Side-chain substitutions in a minibinder against an Onchocercidae Inhibitor of Apoptosis domain protein

The target, an Inhibitor of Apoptosis domain protein from Onchocercidae, is represented by this sequence: MATVVDLLNCDAYTEHIFYNNRLKSFTKNAWPHHQSVNLSPEKMAQAGFFFDPDSDNADNVSCPFCLRSLTGWEDSDDPLVEHTKRKDVCYFARLGKDEKEWTVEDFLRLLAQRRASTMSLIALKAIDGARNAMKSVKKRIDVLTENKRQKKTAKRKK

The starting design is a 91-residue helical minibinder: MSEKEQLVAKMQKVVALAEQALEKIDDETLDALEAGIAELRAFAEDYFAENPDAPFAEENKELVEEFLEIAQEVLDQLKEIWKEEKEEQAQ

Computed backbone of the complex, before any changes:
């Protein structure tokens, strides 16, 4: 509860809602595709991405609105096309407006999508956690069942 | 509480009921676990039927179905253990 509220209100992705901060994430860091015509910092930030690398994915980027992450970029990719390629298109990508043209309604809808995406991600993680917890219970029961089987076999041999 | 939160809460309840049944295997704990699984199954079936194309439903339906399958296996195994314990006490 408190952790969810903290993530929604003051978390690391809030500043990337705005273009200049997304751009800085690429230009202030070692974005691997700096020299790419299609994957320049400006084009990546304009497509709605910020640079969000991790230990396994040096070119990982994320969207602050739909929370989608993409990695494995090739020079021929068009960042905005990649952002719209999925079945449920991010509202930022659908909106297609420059930030300076956003109405208050556009901005509130972007924030509403961000909240909905955050809640879905939290729920997905909780579902996976419950599944893993149930798998753990299953393993404990399997051990208990095997121990009972071994006791029965030992009794019969004596 | 949103439907997503209710789904998660029901799954967590089934985990808790399964853990309780493992700690004390008897008619009461097994009946509670069985009821919890049935409640979750009904809720999940309604939820995914009402939201078939939502990205959340596409991403999570299989995970929830796998959870229900494992939970049913847990219940079945615990019932078998309880049946054997009752037979041993009757001797």
């Amino acid at each position: 509860m408190a952790t969810v509220v903290d993530l929604l209100n003051c978390d690391a992705y809030t500043e990337h809602i705005f273009y200049n901060n997304r751009l800085k994430s690429f230009t202030k860091n070692a974005w691997p595709h700096h020299q790419s015509v299609n994957l320049s910092p400006e084009k990546m930030a304009q497509a709605g991405f910020f640079f969000d690398p991790d230990s396994d994915n040096a070119d990982n980027v994320s969207c602050p609105f739909c929370l989608r992450s993409l990695t494995g970029w090739e020079d021929s990719d068009d960042p905005l096309v990649e952002h719209t390629k999925r079945k449920d298109v991010c509202y930022f990508a659908r909106l297609g407006k420059d930030e300076k043209e956003w109405t208050v309604e556009d901005f509130l809808r972007l924030l509403a999508q961000r909240r909905a995406s955050t809640m879905s991600l939290i729920a997905l993680k909780a579902i996976d956690g419950a599944r893993n917890a149930m798998k753990s219970v299953k393993k404990r029961i399997d051990v208990l069942t095997e121990n009972k089987r071994q006791k029965k076999t030992a009794k019969r041999k004596k | 509480m949103s439907e997503k939160e209710q789904l998660v809460a029901k799954m967590q309840k089934v985990v808790a009921l399964a853990e309780q049944a493992l700690e004390k295997i008897d008619d009461e704990t097994l009946d509670a676990l069985e009821a919890g699984i049935a409640e979750l199954r009904a809720f999940a079936e309604d939820y995914f039927a009402e939201n078939p194309d939502a990205p959340f439903a596409e991403e999570n339906k299989e995970l929830v179905e796998e959870f229900l399958e494992i939970a049913q296996e847990v219940l079945d195994q615990l019932k078998e253990i309880w049946k054997e314990e009752k037979e041993e006490q009757a001797q």

The site runs along a long target helix, from a nonpolar stretch around Ala123, Ile127 and Ala130, past Met134, to Ile141 and Leu144. The basic residues Arg131, Lys135 and Lys138 flank it, and a target loop bearing Arg86, Lys87 and Asp88 lies at one end. The binder meets this surface with its first and third helices and the loop preceding the third. All structures and binding outcomes here are computed from modelled interfaces rather than measured. Substitutions are made in the running best, initially the starting design.

Changing Glu66 to Asp in the third helix brings no appreciable shift in predicted binding. Glutamate forms salt bridges with the target's Arg131 and Lys135, whereas the shorter aspartate reaches only Arg131. The Lys135 bridge therefore seems to add little, and Glu66 stays.

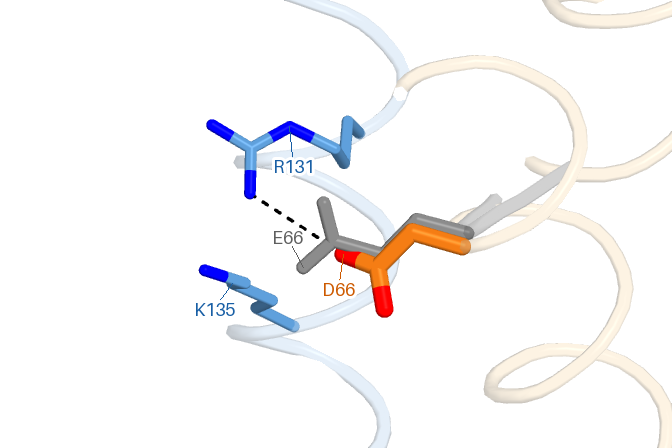
Glu66 to Asp beside Arg131 and Lys135, with the old side chain in gray, the new one in orange and target residues in blue. These views use one predicted model apiece and draw its polar contacts as dashes; only those that persist from model to model count as bonds in the text.

With Leu33 to Phe, predicted affinity is maintained. This position in the second helix has no lasting contact with the target as either residue. The target's Ile141 trades the binder's Val74 for Ile81 as a neighbour, and the substitution is not kept.

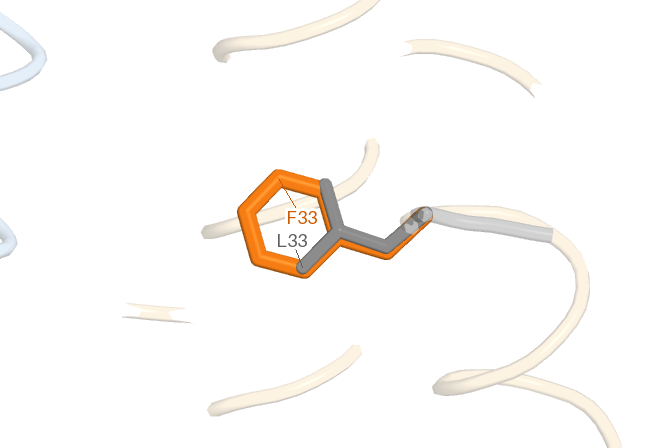
Leu33 to Phe, with no target residue near enough to draw.

Carrying Ala54 to Gln, the binder forms a modelled interaction that roughly matches that of the running best. Neither side chain engages the target from this loop position, so the added amide has no partner there, and alanine remains.

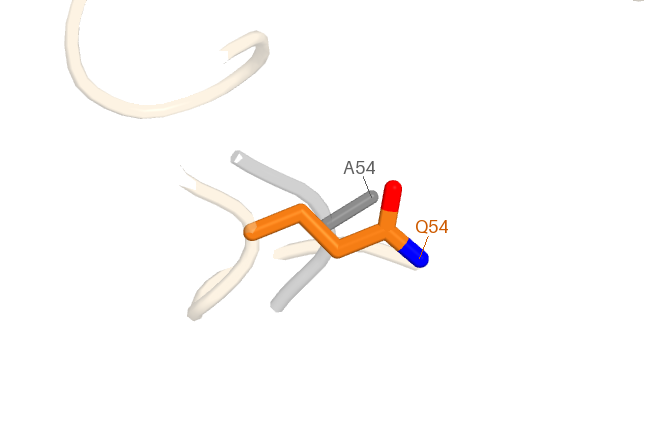
Ala54 to Gln, with no target residue within drawing range.

Replacing Ile70 with Thr yields essentially no change in predicted binding. From the third helix, isoleucine lies against the target's Met134, Lys135 and Lys138. The smaller threonine gives up Lys135, while the binder's Leu63 and Glu66 lose some packing. Holding Met134 and Lys138 appears sufficient, but the variant is not adopted.

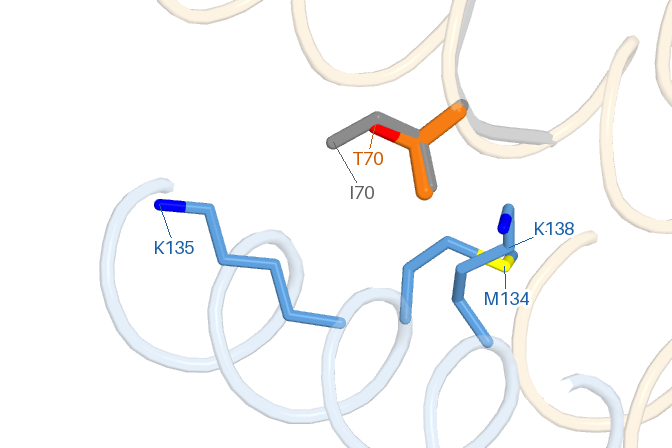
Ile70 to Thr among Met134, Lys135 and Lys138.

For Val8 to Ile together with Glu19 to Ala, both in the first helix, computed affinity holds about level. Isoleucine covers the same target residues as valine, namely Ala123, Ala126 and Ile127, and alanine loses only a glancing approach to Val137 and Arg140. A few contacts lapse elsewhere, including the hydrogen bond from the binder's Lys4 to Ser120. Neither substitution is retained.

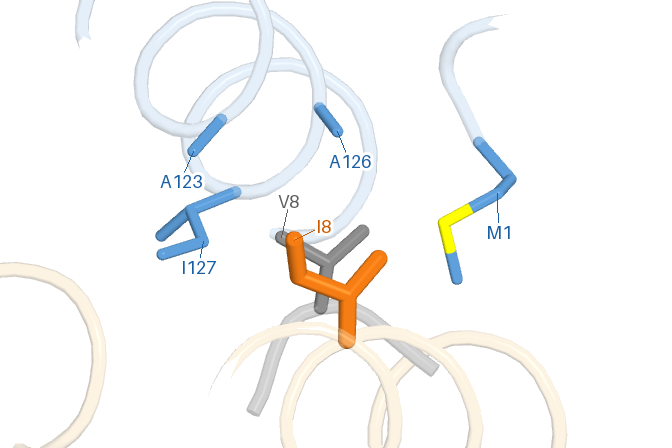
Val8 to Ile with the target's Met1, Ala123, Ala126 and Ile127.

Bearing Glu59 to Gln, the binder is expected to hold the target about as well as the running best does. At the start of the third helix, glutamate merely grazes the target's Leu124, and glutamine merely grazes Arg86. The charge has no steady partner in this design, which may explain why removing it matters little. Glu59 stays.

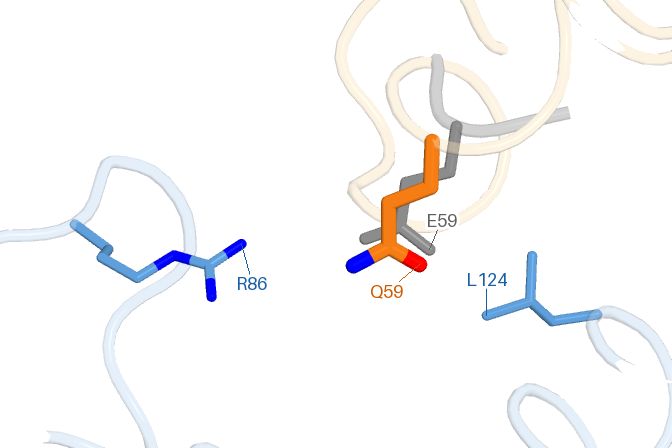
Glu59 to Gln near Arg86 and Leu124.

Introducing Lys4 to Gln and Phe67 to Gln together improves predicted binding. In the first helix, Gln4 preserves the hydrogen bond to the target's Ser120 and also rests against Ser120 and Ala123. In the third, Gln67 keeps the phenyl ring's contacts with Arg131 and Met134 but releases Ala130. The binder's Val14 now reaches Met134, Glu19 meets Val137, and the loop contacts of Pro55 and Phe56 rearrange. Removing a positive charge facing a basic target may help, as may removing a bulky ring from between the helices, but the two effects cannot be separated. This variant becomes the running best.

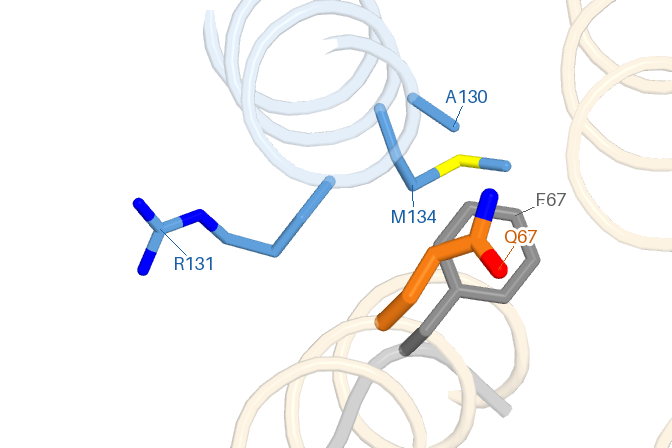
Phe67 to Gln beside Ala130, Arg131 and Met134.

With Met11 to Asn, predicted affinity improves. Methionine extends from the first helix to the target's Ile127 and Ala130, whereas asparagine touches only Ile127. Around it, the binder's Leu7 gains Ile127, and Glu59 and Leu63 gain Leu124, although Glu19, Asn60 and Gln67 each lose some packing. A compact, polar side chain plausibly lets the neighbouring residues settle more favorably on the target helix. Asn11 is carried forward with Gln4 and Gln67.

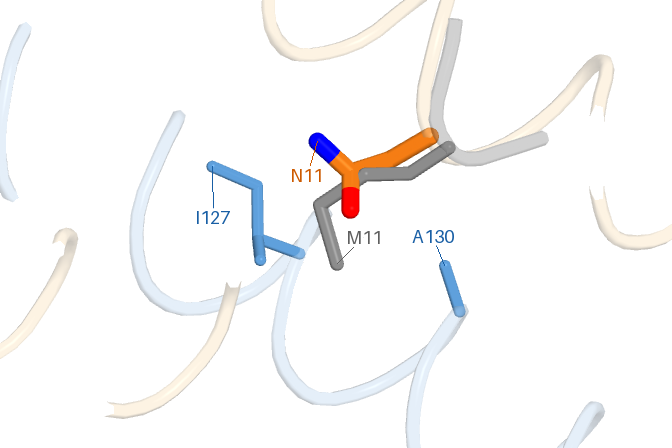
Met11 to Asn facing Ile127 and Ala130.

Carrying Glu3 to Ala, the binder has a modelled interaction comparable to that of the running best. This residue near the start of the first helix stays clear of the target in both forms, and glutamate is retained.

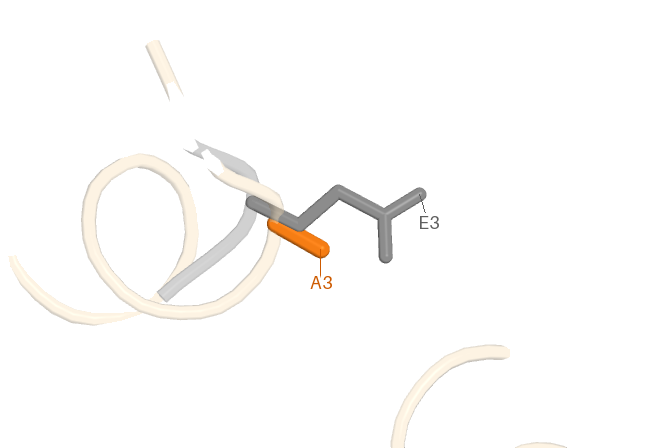
Glu3 to Ala, with no target residue close enough to show.

Changing Asn11 to Leu produces a large decline in predicted binding. Leucine touches the target's Ile127 just as asparagine does, but the binder's Gln4 loses Ala123, Leu7 loses Ile127 and Pro55 loses Ala116. Contacts of the starting design return at Pro55, Phe56 and Asn60. A branched hydrophobic side chain might seem suited to this nonpolar patch, yet it may disturb how the first helix sits, although the contacts do not fully explain the size of the loss. Asn11 stays.

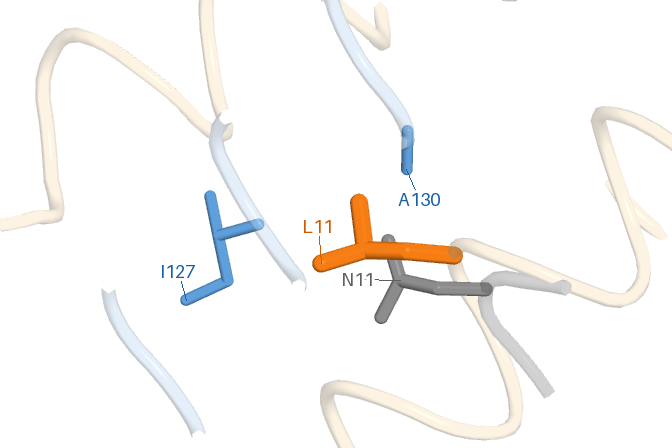
Asn11 to Leu facing Ile127 and Ala130.

For Glu66 to Asp combined with Val74 to Thr, computed affinity is largely unchanged. Aspartate preserves the salt bridge to the target's Arg131. Threonine, similar to valine in shape but polar, keeps Ile141 and exchanges Val137 and Lys138 for Met134, which the binder's Val14 loses. The third helix seems to tolerate this pair, but it is not adopted.

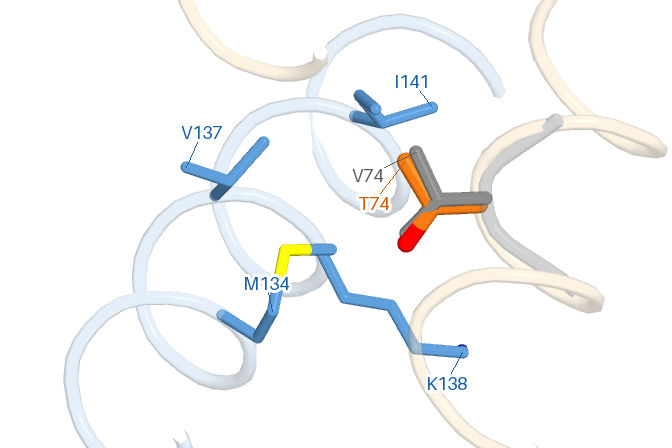
Val74 to Thr among Met134, Val137, Lys138 and Ile141.

Bearing Gln77 to Ile, the binder is predicted to bind about as strongly as the running best. Isoleucine cannot make glutamine's hydrogen bonds to the target's Lys138 and Asp142, but it still lies against Lys138 and Ile141. Those bonds may be worth little, or added nonpolar contact may offset their loss. Gln77 remains.

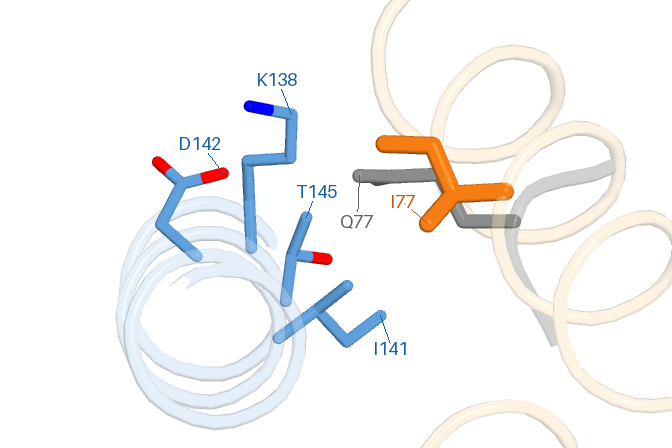
Gln77 to Ile near Lys138, Ile141, Asp142 and Thr145.

Replacing Glu85 with Arg, late in the third helix, leaves predicted binding much as it was. The charge reversal breaks a salt bridge to the target's Lys148, and arginine finds no steady partner. The binder's adjacent Glu84 takes over the bridge, which probably cushions the change. Glu85 is kept.

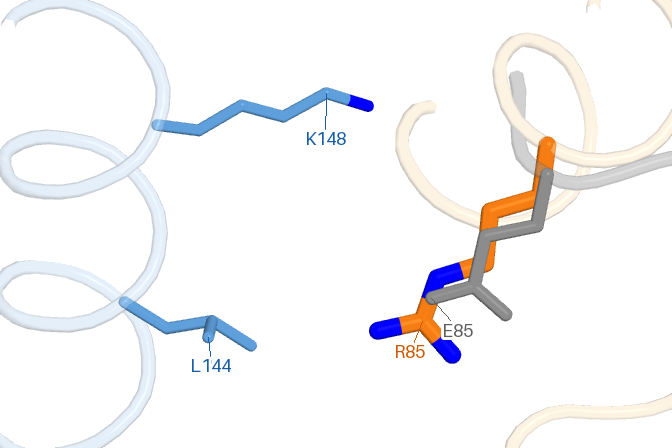
Glu85 to Arg near Leu144 and Lys148.

With Leu22 to Ile and Glu73 to Asp, expected affinity is maintained. In the first helix, isoleucine meets the target's Arg140 and Ile141 as leucine does. In the third, aspartate gains a salt bridge to Lys138, while the binder's Gln77 loses its hydrogen bond to that lysine and Val14 loses Met134. These changes may cancel, and neither substitution is carried forward.

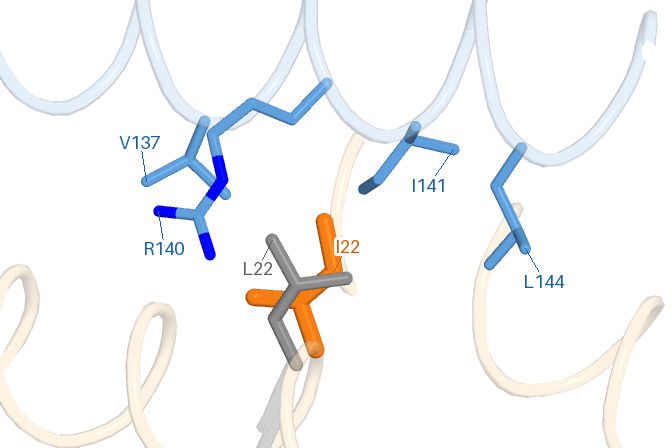
Leu22 to Ile beside Val137, Arg140, Ile141 and Leu144.

Carrying Asn11 to Glu and Glu59 to Gln, the binder forms a modelled interaction far weaker than that of the running best. Glu11 still touches the target's Ile127, but places a longer, charged side chain against a nonpolar surface. Glu59, unlike in the starting design, now has salt bridges to the target's Arg68 and Arg86, and glutamine forfeits them, only brushing Arg86 and Leu124. The backbone hydrogen bond from the binder's Phe56 to Asp88 also disappears. The earlier tolerance of Gln59 thus need not apply here, and either substitution or both could be responsible. Neither is kept.

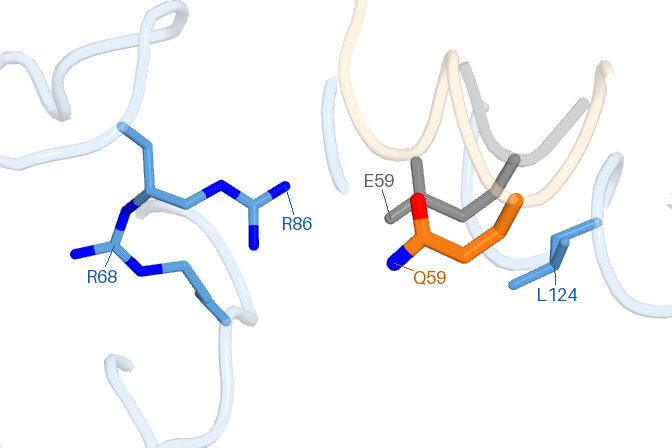
Glu59 to Gln near Arg68, Arg86 and Leu124.

The best design overall combines Lys4 to Gln, Met11 to Asn and Phe67 to Gln. It is predicted to bind far better than the starting design, through a confidently modelled interface, and its sequence is: MSEQEQLVAKNQKVVALAEQALEKIDDETLDALEAGIAELRAFAEDYFAENPDAPFAEENKELVEEQLEIAQEVLDQLKEIWKEEKEEQAQ

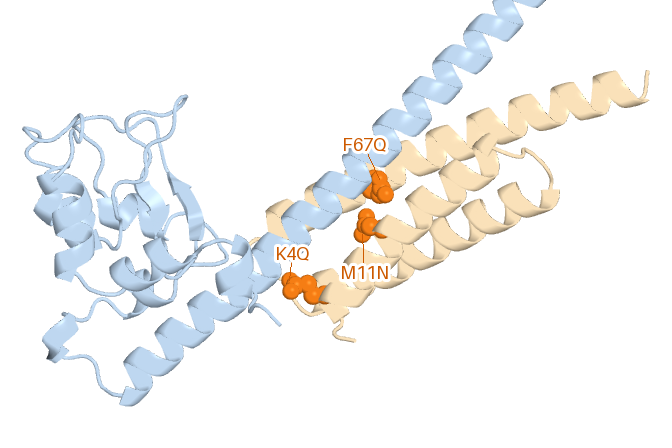
The final complex, with the target in pale blue, the binder in pale orange and the substituted side chains as orange spheres.

The predictions favor a binder that covers the long target helix with mostly aliphatic side chains. The binder's Leu7, Val8, Leu63 and Val64 surround Ile127; Val14, Val15, Ala18, Ile70 and Ala71 surround Met134; and Leu22, Val74, Leu78 and Ile81 continue toward Ile141 and Leu144. Many of these are not varied, so their importance is inferred from contacts alone. Within this surface, the models prefer small, neutral, polar asparagine at binder position 11, along with glutamines at 4 and 67, which are supported only as a pair.

Acidic binder residues complement the basic rim, with Glu58 meeting Lys87, Glu59 meeting Arg68 and Arg86, Glu66 meeting Arg131, and Glu85 meeting Lys148. The substitutions tried at 66, 70, 73, 74, 77 and 85 are tolerated without predicted gain, as are those away from the interface. The predictions argue against larger hydrophobic residues at position 11, leucine especially, and against combining a negative charge there with loss of the charge at 59.